Researcher: The target is a GOLD domain-containing protein from Flavobacteriales: MTTLLSCSLDEPDRYNFYVLPVESYTMPSTFKVGASHKIELKYQRPTVCYNYGGVYYVYGTGADSFTRTIGINANTKVGEVCTEELPPLSDASFNFVPQETGNYKFKFYKGKGPDPDDATKEIDIFEEVAVVVTQ

The starting nanobody, numbered sequentially along its chain, is: EVQLQESGGGLVQAGGSLRLSCAASGSISRSFPMGWYRQAPGKQREVVAVIFSDGNTFYVDSVKGRFTISRDNAKNTVYLQMNSLKPEDTAVYYCNVRPGPSSDDDEWGKGTLVTVSS

In silico complex, binder last:
Amino acid sequence: MTTLLSCSLDEPDRYNFYVLPVESYTMPSTFKVGASHKIELKYQRPTVCYNYGGVYYVYGTGADSFTRTIGINANTKVGEVCTEELPPLSDASFNFVPQETGNYKFKFYKGKGPDPDDATKEIDIFEEVAVVVTQ
Amino acid sequence: EVQLQESGGGLVQAGGSLRLSCAASGSISRSFPMGWYRQAPGKQREVVAVIFSDGNTFYVDSVKGRFTISRDNAKNTVYLQMNSLKPEDTAVYYCNVRPGPSSDDDEWGKGTLVTVSS
């Protein structure tokens, strides 16, 4: 006897959003104001069901306006059955076009890790890289 | 902290249009991803649309072609233009901002009710 299986009525319209860690990065050795600089990234999708949503690129306000936080936007469809096999590393890139000279800081997101001040908490972990932009 | 205030909800007949607004204040950056979520009675909150720092957008399939998310960075305001509304769009609509990479950093508005009558 053949039985037709129906999927959940909720699954087509629900997504979870993530910022995935940056595994590694490649950037030019020098940075000039007004020029475009390509930053290349590698990242690990936890499964093939993670859909790439562009580079997460956030800068702060005031004193943090020269800080750039970098990660990988991704989403999954709620209720999708996916294998647990780890896909190969994936590529992403963005262009950095600074409008001012100065000392910038790139914060590459490295995922969650224990808070060094409270082992019962998790915090976001970053690799910080100084980026000097000249004329 | 970012504070969010939605407006523009209301009662509209099917086929009609509404424009939702979400004004952001506090430690806001135009680079923060912002979006609209909705929650119908008895259902889980679901994403409707997101706008990212580079201007790229995401829409859930059920609203593609009918809803448009946009951002006015000078006003720190995100909009949702909702056209061709259906009774199934009835929900409380919430504005969202993500200042950091974890969803734990998200800030939410209090919501605005949209009711679409047949």
């Amino acid at each position: 006897m053949t039985t037709l299986l129906s999927c959940s009525l909720d699954e087509p319209d629900r997504y979870n959003f993530y910022v995935l860690p940056v595994e590694s990065y490649t950037m030019p050795s020098t940075f000039k104001v007004g020029a475009s600089h390509k930053i290349e990234l590698k990242y690990q999708r936890p499964t093939v069901c993670y859909n790439y949503g562009g580079v997460y690129y956030v800068y702060g306000t005031g004193a943090d306006s020269f800080t750039r936080t970098i990660g990988i936007n991704a989403n999954t469809k709620v209720g999708e059955v996916c294998t647990e096999e780890l896909p190969p590393l994936s590529d992403a890139s963005f262009n950095f076009v600074p409008q001012e000279t100065g000392n910038y800081k790139f914060k590459f997101y490295k995922g969650k890790g224990p808070d060094p001040d409270d082992a019962t908490k998790e915090i976001d972990i970053f690799e910080e890289v100084a980026v000097v932009v000249t004329q | 902290e970012v504070q969010l205030q939605e407006s523009g909800g209301g009662l509209v007949q099917a086929g009609g249009s509404l424009r939702l607004s979400c004004a952001a204040s506090g430690s806001i950056s135009r680079s923060f991803p912002m979006g609209w979520y909705r929650q119908a009675p008895g259902k889980q909150r679901e994403v409707v649309a997101v706008i990212f720092s580079d201007g790229n957008t995401f829409y859930v399939d059920s609203v593609k072609g009918r809803f448009t998310i946009s951002r006015d960075n000078a006003k720190n305001t995100v909009y949702l233009q909702m056209n061709s509304l259906k009774p199934e769009d009835t929900a409380v609509y919430y504005c969202n901002v993500r200042p950091g990479p974890s969803s734990d950093d998200d800030e939410w508005g209090k919501g605005t009710l949209v009711t679409v009558s047949s």

All structures and binding effects here are predictions, with no binder made or tested.

What happens with isoleucine in place of the binder's Arg30 and proline in place of Gly100?

Modeller: Arg30, in CDR1, rests against the target's Tyr59 and hydrogen-bonds to it, while the backbone of Gly100, in CDR3, bonds to the target's Tyr56. This mutant ranks far worse than the starting design, which remains the template. No reliable binding pose emerges. Proline may constrain the loop, but either replacement could be responsible.

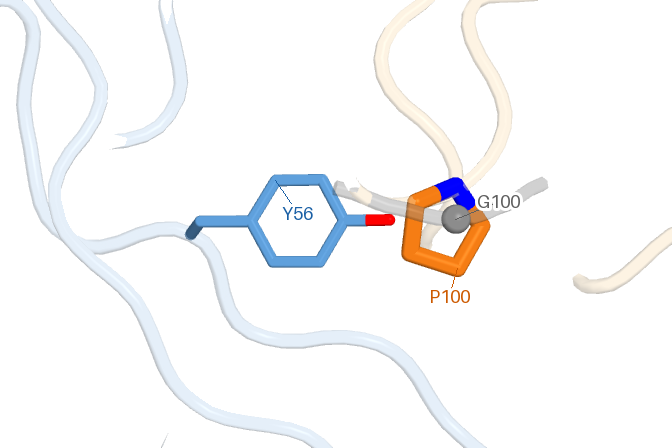
Proline in place of Gly100 near Tyr56, with old side chains gray, new ones orange and target residues blue. These views use one predicted model apiece and draw its polar contacts as dashes; the discussion ignores those that don't recur across predictions.

Researcher: And tyrosine in place of Phe58, with asparagine in place of Gly100?

Modeller: Phe58, in CDR2, lies against the target's Tyr15 and Phe17, and Gly100 has its backbone bond to Tyr56. The predicted effect is strongly negative, and the pose is uncertain. The added hydroxyl might suit the aromatic patch poorly, or CDR3 might need glycine's flexibility.

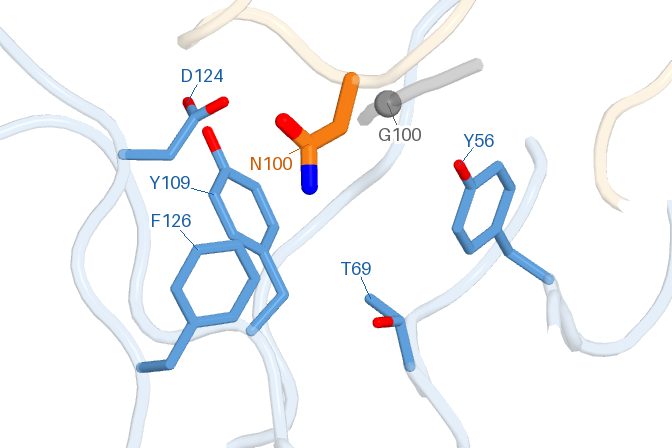
Asparagine in place of Gly100, laid onto the template's pose near the target's Tyr56, Tyr109 and Asp124.

Researcher: What about serine in place of Asn56 and threonine in place of Asp104?

Modeller: The binder's Asn56 has no lasting contact, whereas Asp104 forms a salt bridge with the target's Lys112. The mutant ranks much worse, with no dependable pose. Neutral threonine cannot keep the charge pairing, a plausible but unisolated cause.

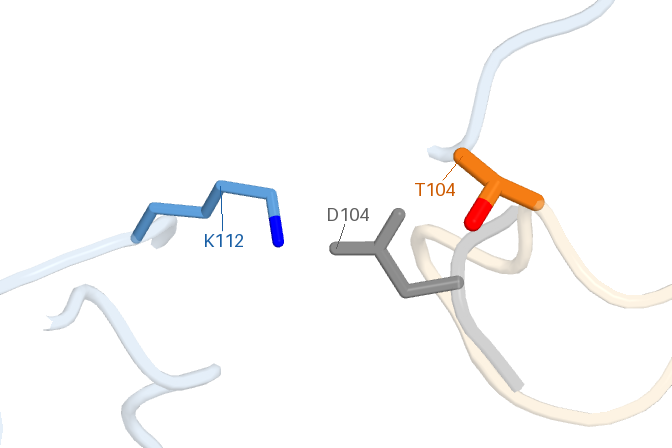
Threonine in place of Asp104, near the target's Lys112.

Researcher: How does valine in place of Ser31 fare?

Modeller: Ser31 sits against the target's Val58 and Tyr59 and hydrogen-bonds to the Tyr59 backbone. With valine, the design is expected to be a far weaker binder. The packing survives, but that bond goes, as do the bonds from the binder's Arg30 to Tyr59 and Ser62 to Asp13. New contacts elsewhere do not compensate. Serine's small polar side chain probably anchors CDR1 to this strand.

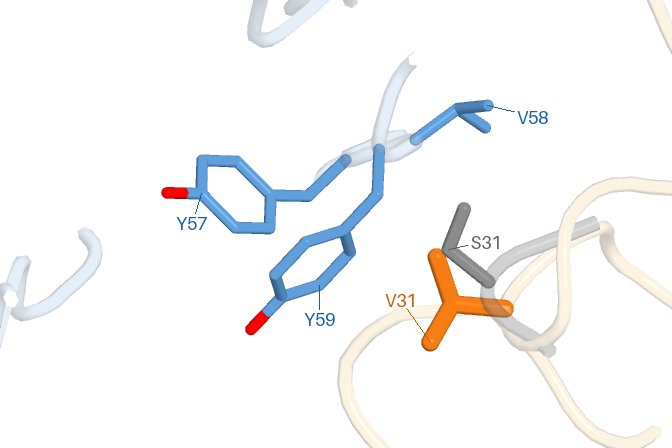
Valine in place of Ser31, beside the target's Tyr57, Val58 and Tyr59.

Researcher: Suppose we put serine in place of Asn56 and phenylalanine in place of Pro101?

Modeller: Asn56 makes no steady contact, but Pro101 nestles among the target's Val19, Tyr109, Asp124 and Phe126. The predicted effect is heavily negative, and no convincing pose appears. A compact ring may fit there better than a bulky one, though the serine could also contribute.

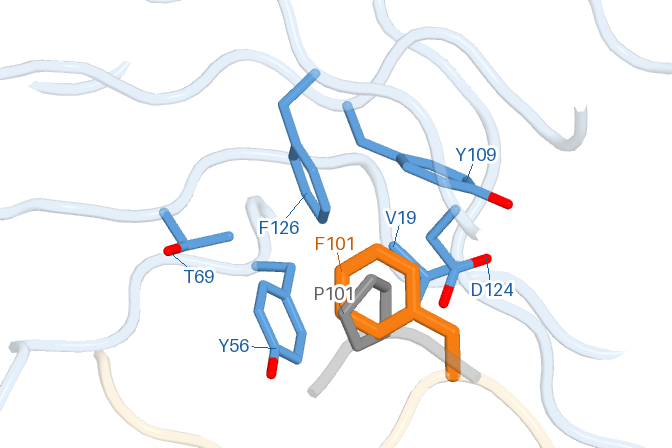
Phenylalanine in place of Pro101, among the target's Val19, Tyr109, Asp124 and Phe126.

Researcher: And proline in place of Ser102, plus glutamate in place of Asp104?

Modeller: Both original residues engage the target's Lys112, through a hydrogen bond and a salt bridge respectively. This mutant ranks far worse and has no trustworthy pose. Glutamate keeps the charge, so the trouble may be its longer reach, or proline's rigidity and lack of a hydroxyl.

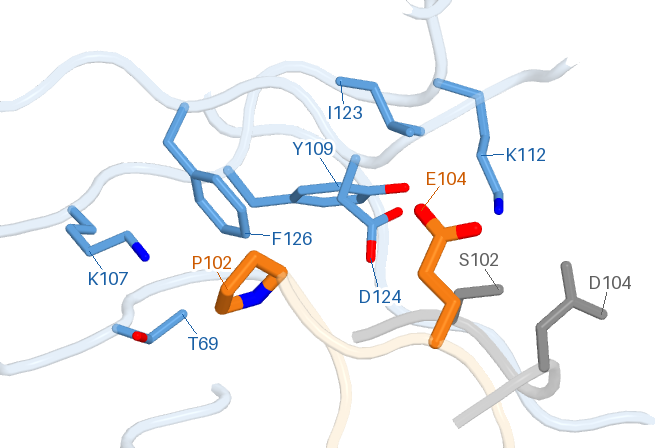
Proline in place of Ser102 and glutamate in place of Asp104, laid onto the template's pose near the target's Lys112 and Asp124.

Researcher: What of alanine in place of Ser31 and glycine in place of Ser53?

Modeller: Each serine bonds to the target's backbone, Ser31 at Tyr59 and Ser53 at Tyr57. A much weaker binder is expected, and its placement is unresolved. Losing the Ser31 hydroxyl would fit the valine result, although this pair cannot assign the cause.

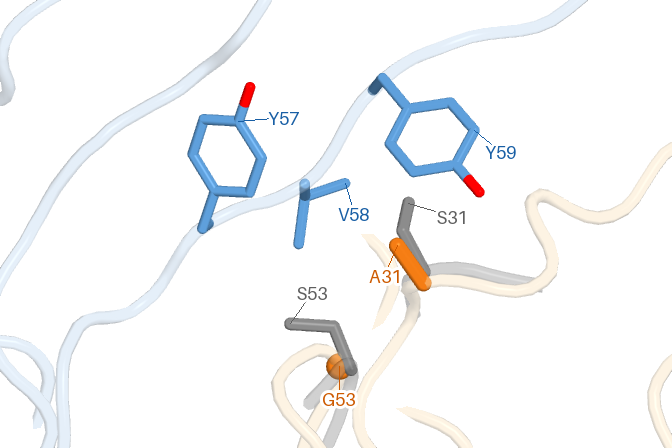
Alanine in place of Ser31 and glycine in place of Ser53, beside the target's Tyr57, Val58 and Tyr59.

Researcher: What does serine in place of Arg30 do?

Modeller: Arg30 both leans on and hydrogen-bonds to the target's Tyr59. The mutant ranks better and becomes the template. Serine keeps a hydrogen bond to Tyr59 without the packing, so a short polar residue seems sufficient, perhaps because it has less flexibility to lose on binding.

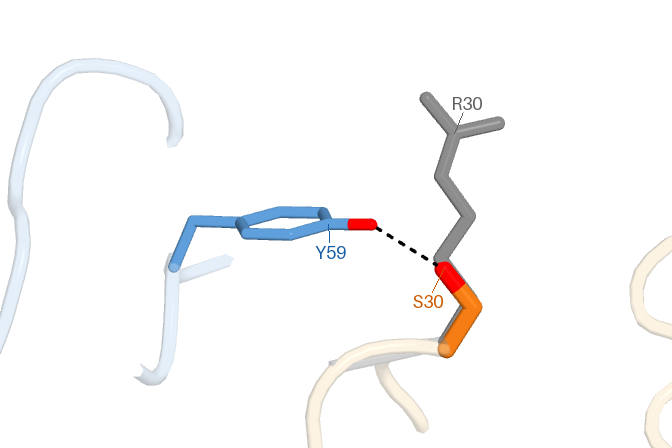
Serine in place of Arg30, next to the target's Tyr59.

Researcher: How about methionine in place of Phe32 and leucine in place of Pro99?

Modeller: Phe32 touches the target's Val58, and the Pro99 backbone bonds to its Tyr56. The predicted effect is positive, so both carry into the template. Methionine keeps the Val58 contact, and the binder's Ser29 now packs against Tyr59. Leucine only grazes Tyr56, and the backbone bonds from positions 99 and 100 disappear. CDR1 may settle more snugly, but the contacts do not clearly explain the gain.

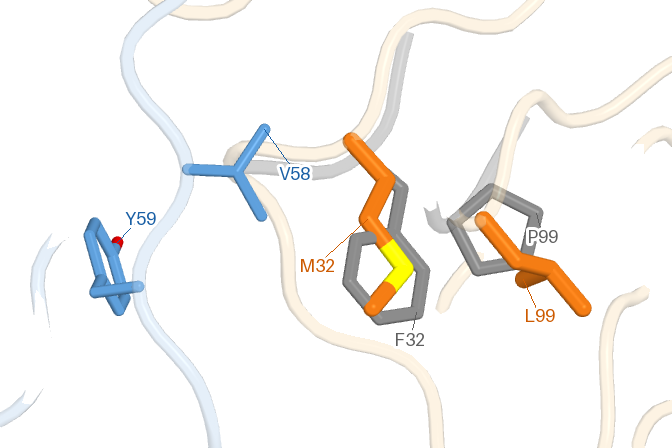
Methionine in place of Phe32 and leucine in place of Pro99, with the target's Val58 and Tyr59.

Researcher: And leucine in place of Met32, with isoleucine in place of Ser53?

Modeller: Met32 rests on the target's Val58, and Ser53 bonds to the Tyr57 backbone. This mutant ranks worse than the template. Leucine still meets Val58, and isoleucine trades the bond for packing against Tyr57 and Tyr59, while the binder's Ser29 stops packing against Tyr59. Either branched side chain might nudge CDR1 aside.

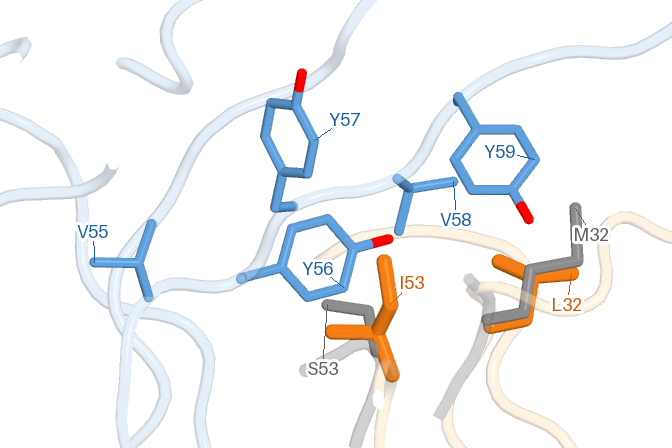
Leucine in place of Met32 and isoleucine in place of Ser53, along the target's strand from Val55 to Tyr59.

Researcher: What follows from phenylalanine in place of Pro33?

Modeller: Pro33 lies against the target's Tyr56. The replacement is expected to make a far weaker binder. Phenylalanine contacts the target's Phe17 instead, and despite new contacts elsewhere, the binder's Ser29 and Ser30 lose their hold on Tyr59. Proline probably shapes CDR1 to follow that strand.

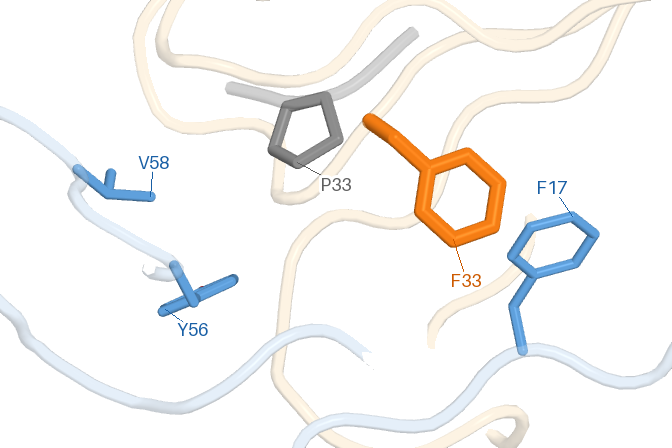
Phenylalanine in place of Pro33, near the target's Phe17, Tyr56 and Val58.

Researcher: What about leucine in place of Phe58 and threonine in place of Ser102?

Modeller: Phe58 covers the target's Tyr15 and Phe17, while Ser102 only brushes Lys112 and Asp124 in this template. The ranking is far worse, with no reliable pose. The aromatic patch may prefer a plain phenyl ring, though neither Phe58 replacement appears alone.

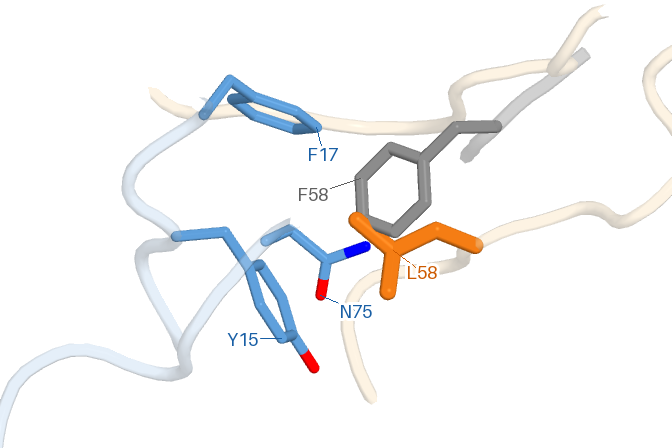
Leucine in place of Phe58, near the target's Tyr15, Phe17 and Asn75.

Researcher: And glycine in place of Ser53, with glutamine in place of Asp106?

Modeller: Ser53 has its bond to the target's Tyr57 backbone, and Asp106, in CDR3, has no steady partner. The mutant ranks better, and both replacements join the template. Neither new residue makes a lasting contact, although the binder's Arg98 gains packing against Val19. Removing a negative charge might help against this acidic target, but the cause is unclear. The Ser53 bond appears dispensable here, which casts more suspicion on Ser31 in the earlier pairing.

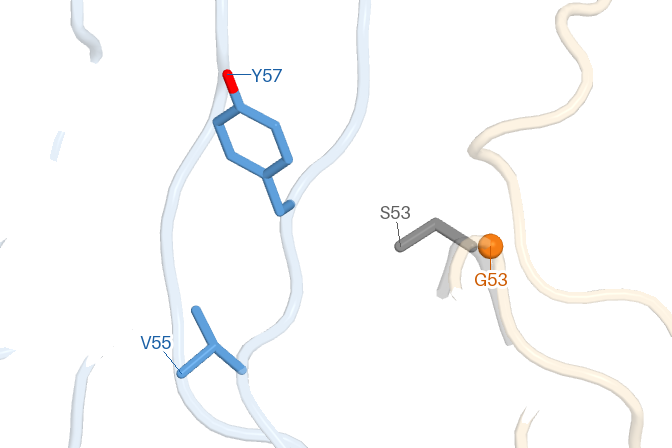
Glycine in place of Ser53, near the target's Val55 and Tyr57.

Researcher: How does leucine in place of Gly100 compare?

Modeller: Gly100 now just skims the target's Tyr56. The predicted effect is negative, so glycine stays. Leucine makes only glancing contact with Tyr56 and Asp124, while the binder's Pro101 reaches Tyr56 and Arg98 bonds to the Phe17 backbone. Those gains do not explain the drop, but a loop that needs glycine's flexibility would fit all three replacements here.

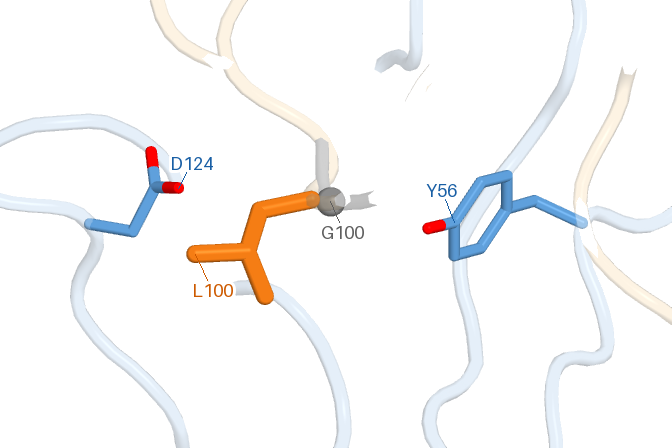
Leucine in place of Gly100, near the target's Tyr56 and Asp124.

Researcher: And leucine in place of Ser27, with methionine in place of Pro101?

Modeller: Ser27, in CDR1, hardly reaches the target's Thr61, and Pro101 sits against Val19, Tyr109 and Phe126. A weaker binder is expected, so the template stands. Leucine remains peripheral, and methionine adds contacts with Tyr56 and Asp124. However, the binder's Ser102 loses a bond to Lys112, and Asp61 and Ser62 lose backbone bonds to Asp13. Proline's shape may matter more than extra contact, though the leucine's share is unknown.

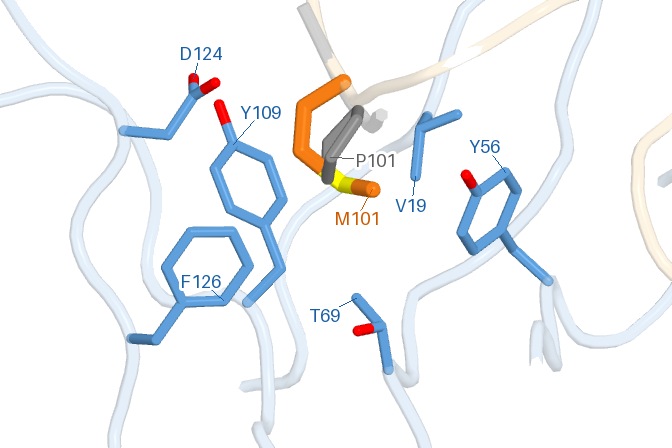
Methionine in place of Pro101, among the target's Val19, Tyr56, Tyr109, Asp124 and Phe126.

Researcher: Which design is best overall?

Modeller: The one carrying Ser30, Met32, Gly53, Leu99 and Gln106 ranks far better than the start and has a confidently predicted interface: EVQLQESGGGLVQAGGSLRLSCAASGSISSSMPMGWYRQAPGKQREVVAVIFGDGNTFYVDSVKGRFTISRDNAKNTVYLQMNSLKPEDTAVYYCNVRLGPSSDDQEWGKGTLVTVSS

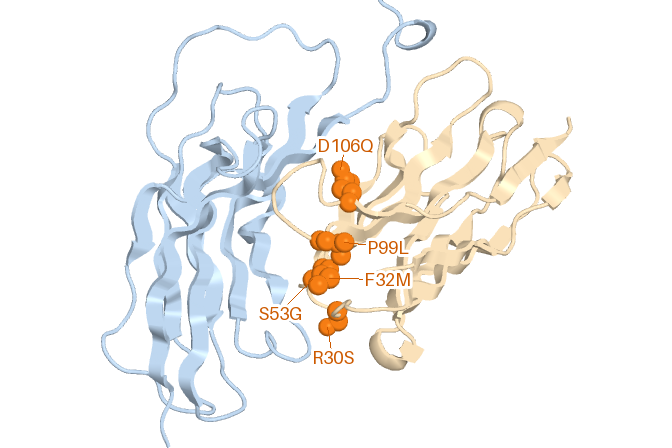
The whole final complex, with the target pale blue, the binder pale orange and side chains that differ from the start as orange spheres.

Researcher: What does this target want from a binder?

Modeller: The predictions favor small polar residues at binder positions 29 to 31, especially Ser31, beside the target's Tyr59, followed by Met32 against Val58 and Pro33 against Tyr56. The target's Tyr15 and Phe17 take a hydrophobic face made of Val47, Val50, Phe52, Phe58 and Val60, with Ser62 bonding to Asp13 nearby. In CDR3, they favor flexible Gly100, compact Pro101 against Val19, Tyr109 and Phe126, and Ser102 and Asp104 for Lys112, although the Asp104 salt bridge is absent from the final model. They disfavor losing the Ser31 hydroxyl and adding bulk at positions 33, 100 or 101. The evidence for positions 32, 58, 101, 102 and 104 comes only from paired replacements, so it is less certain.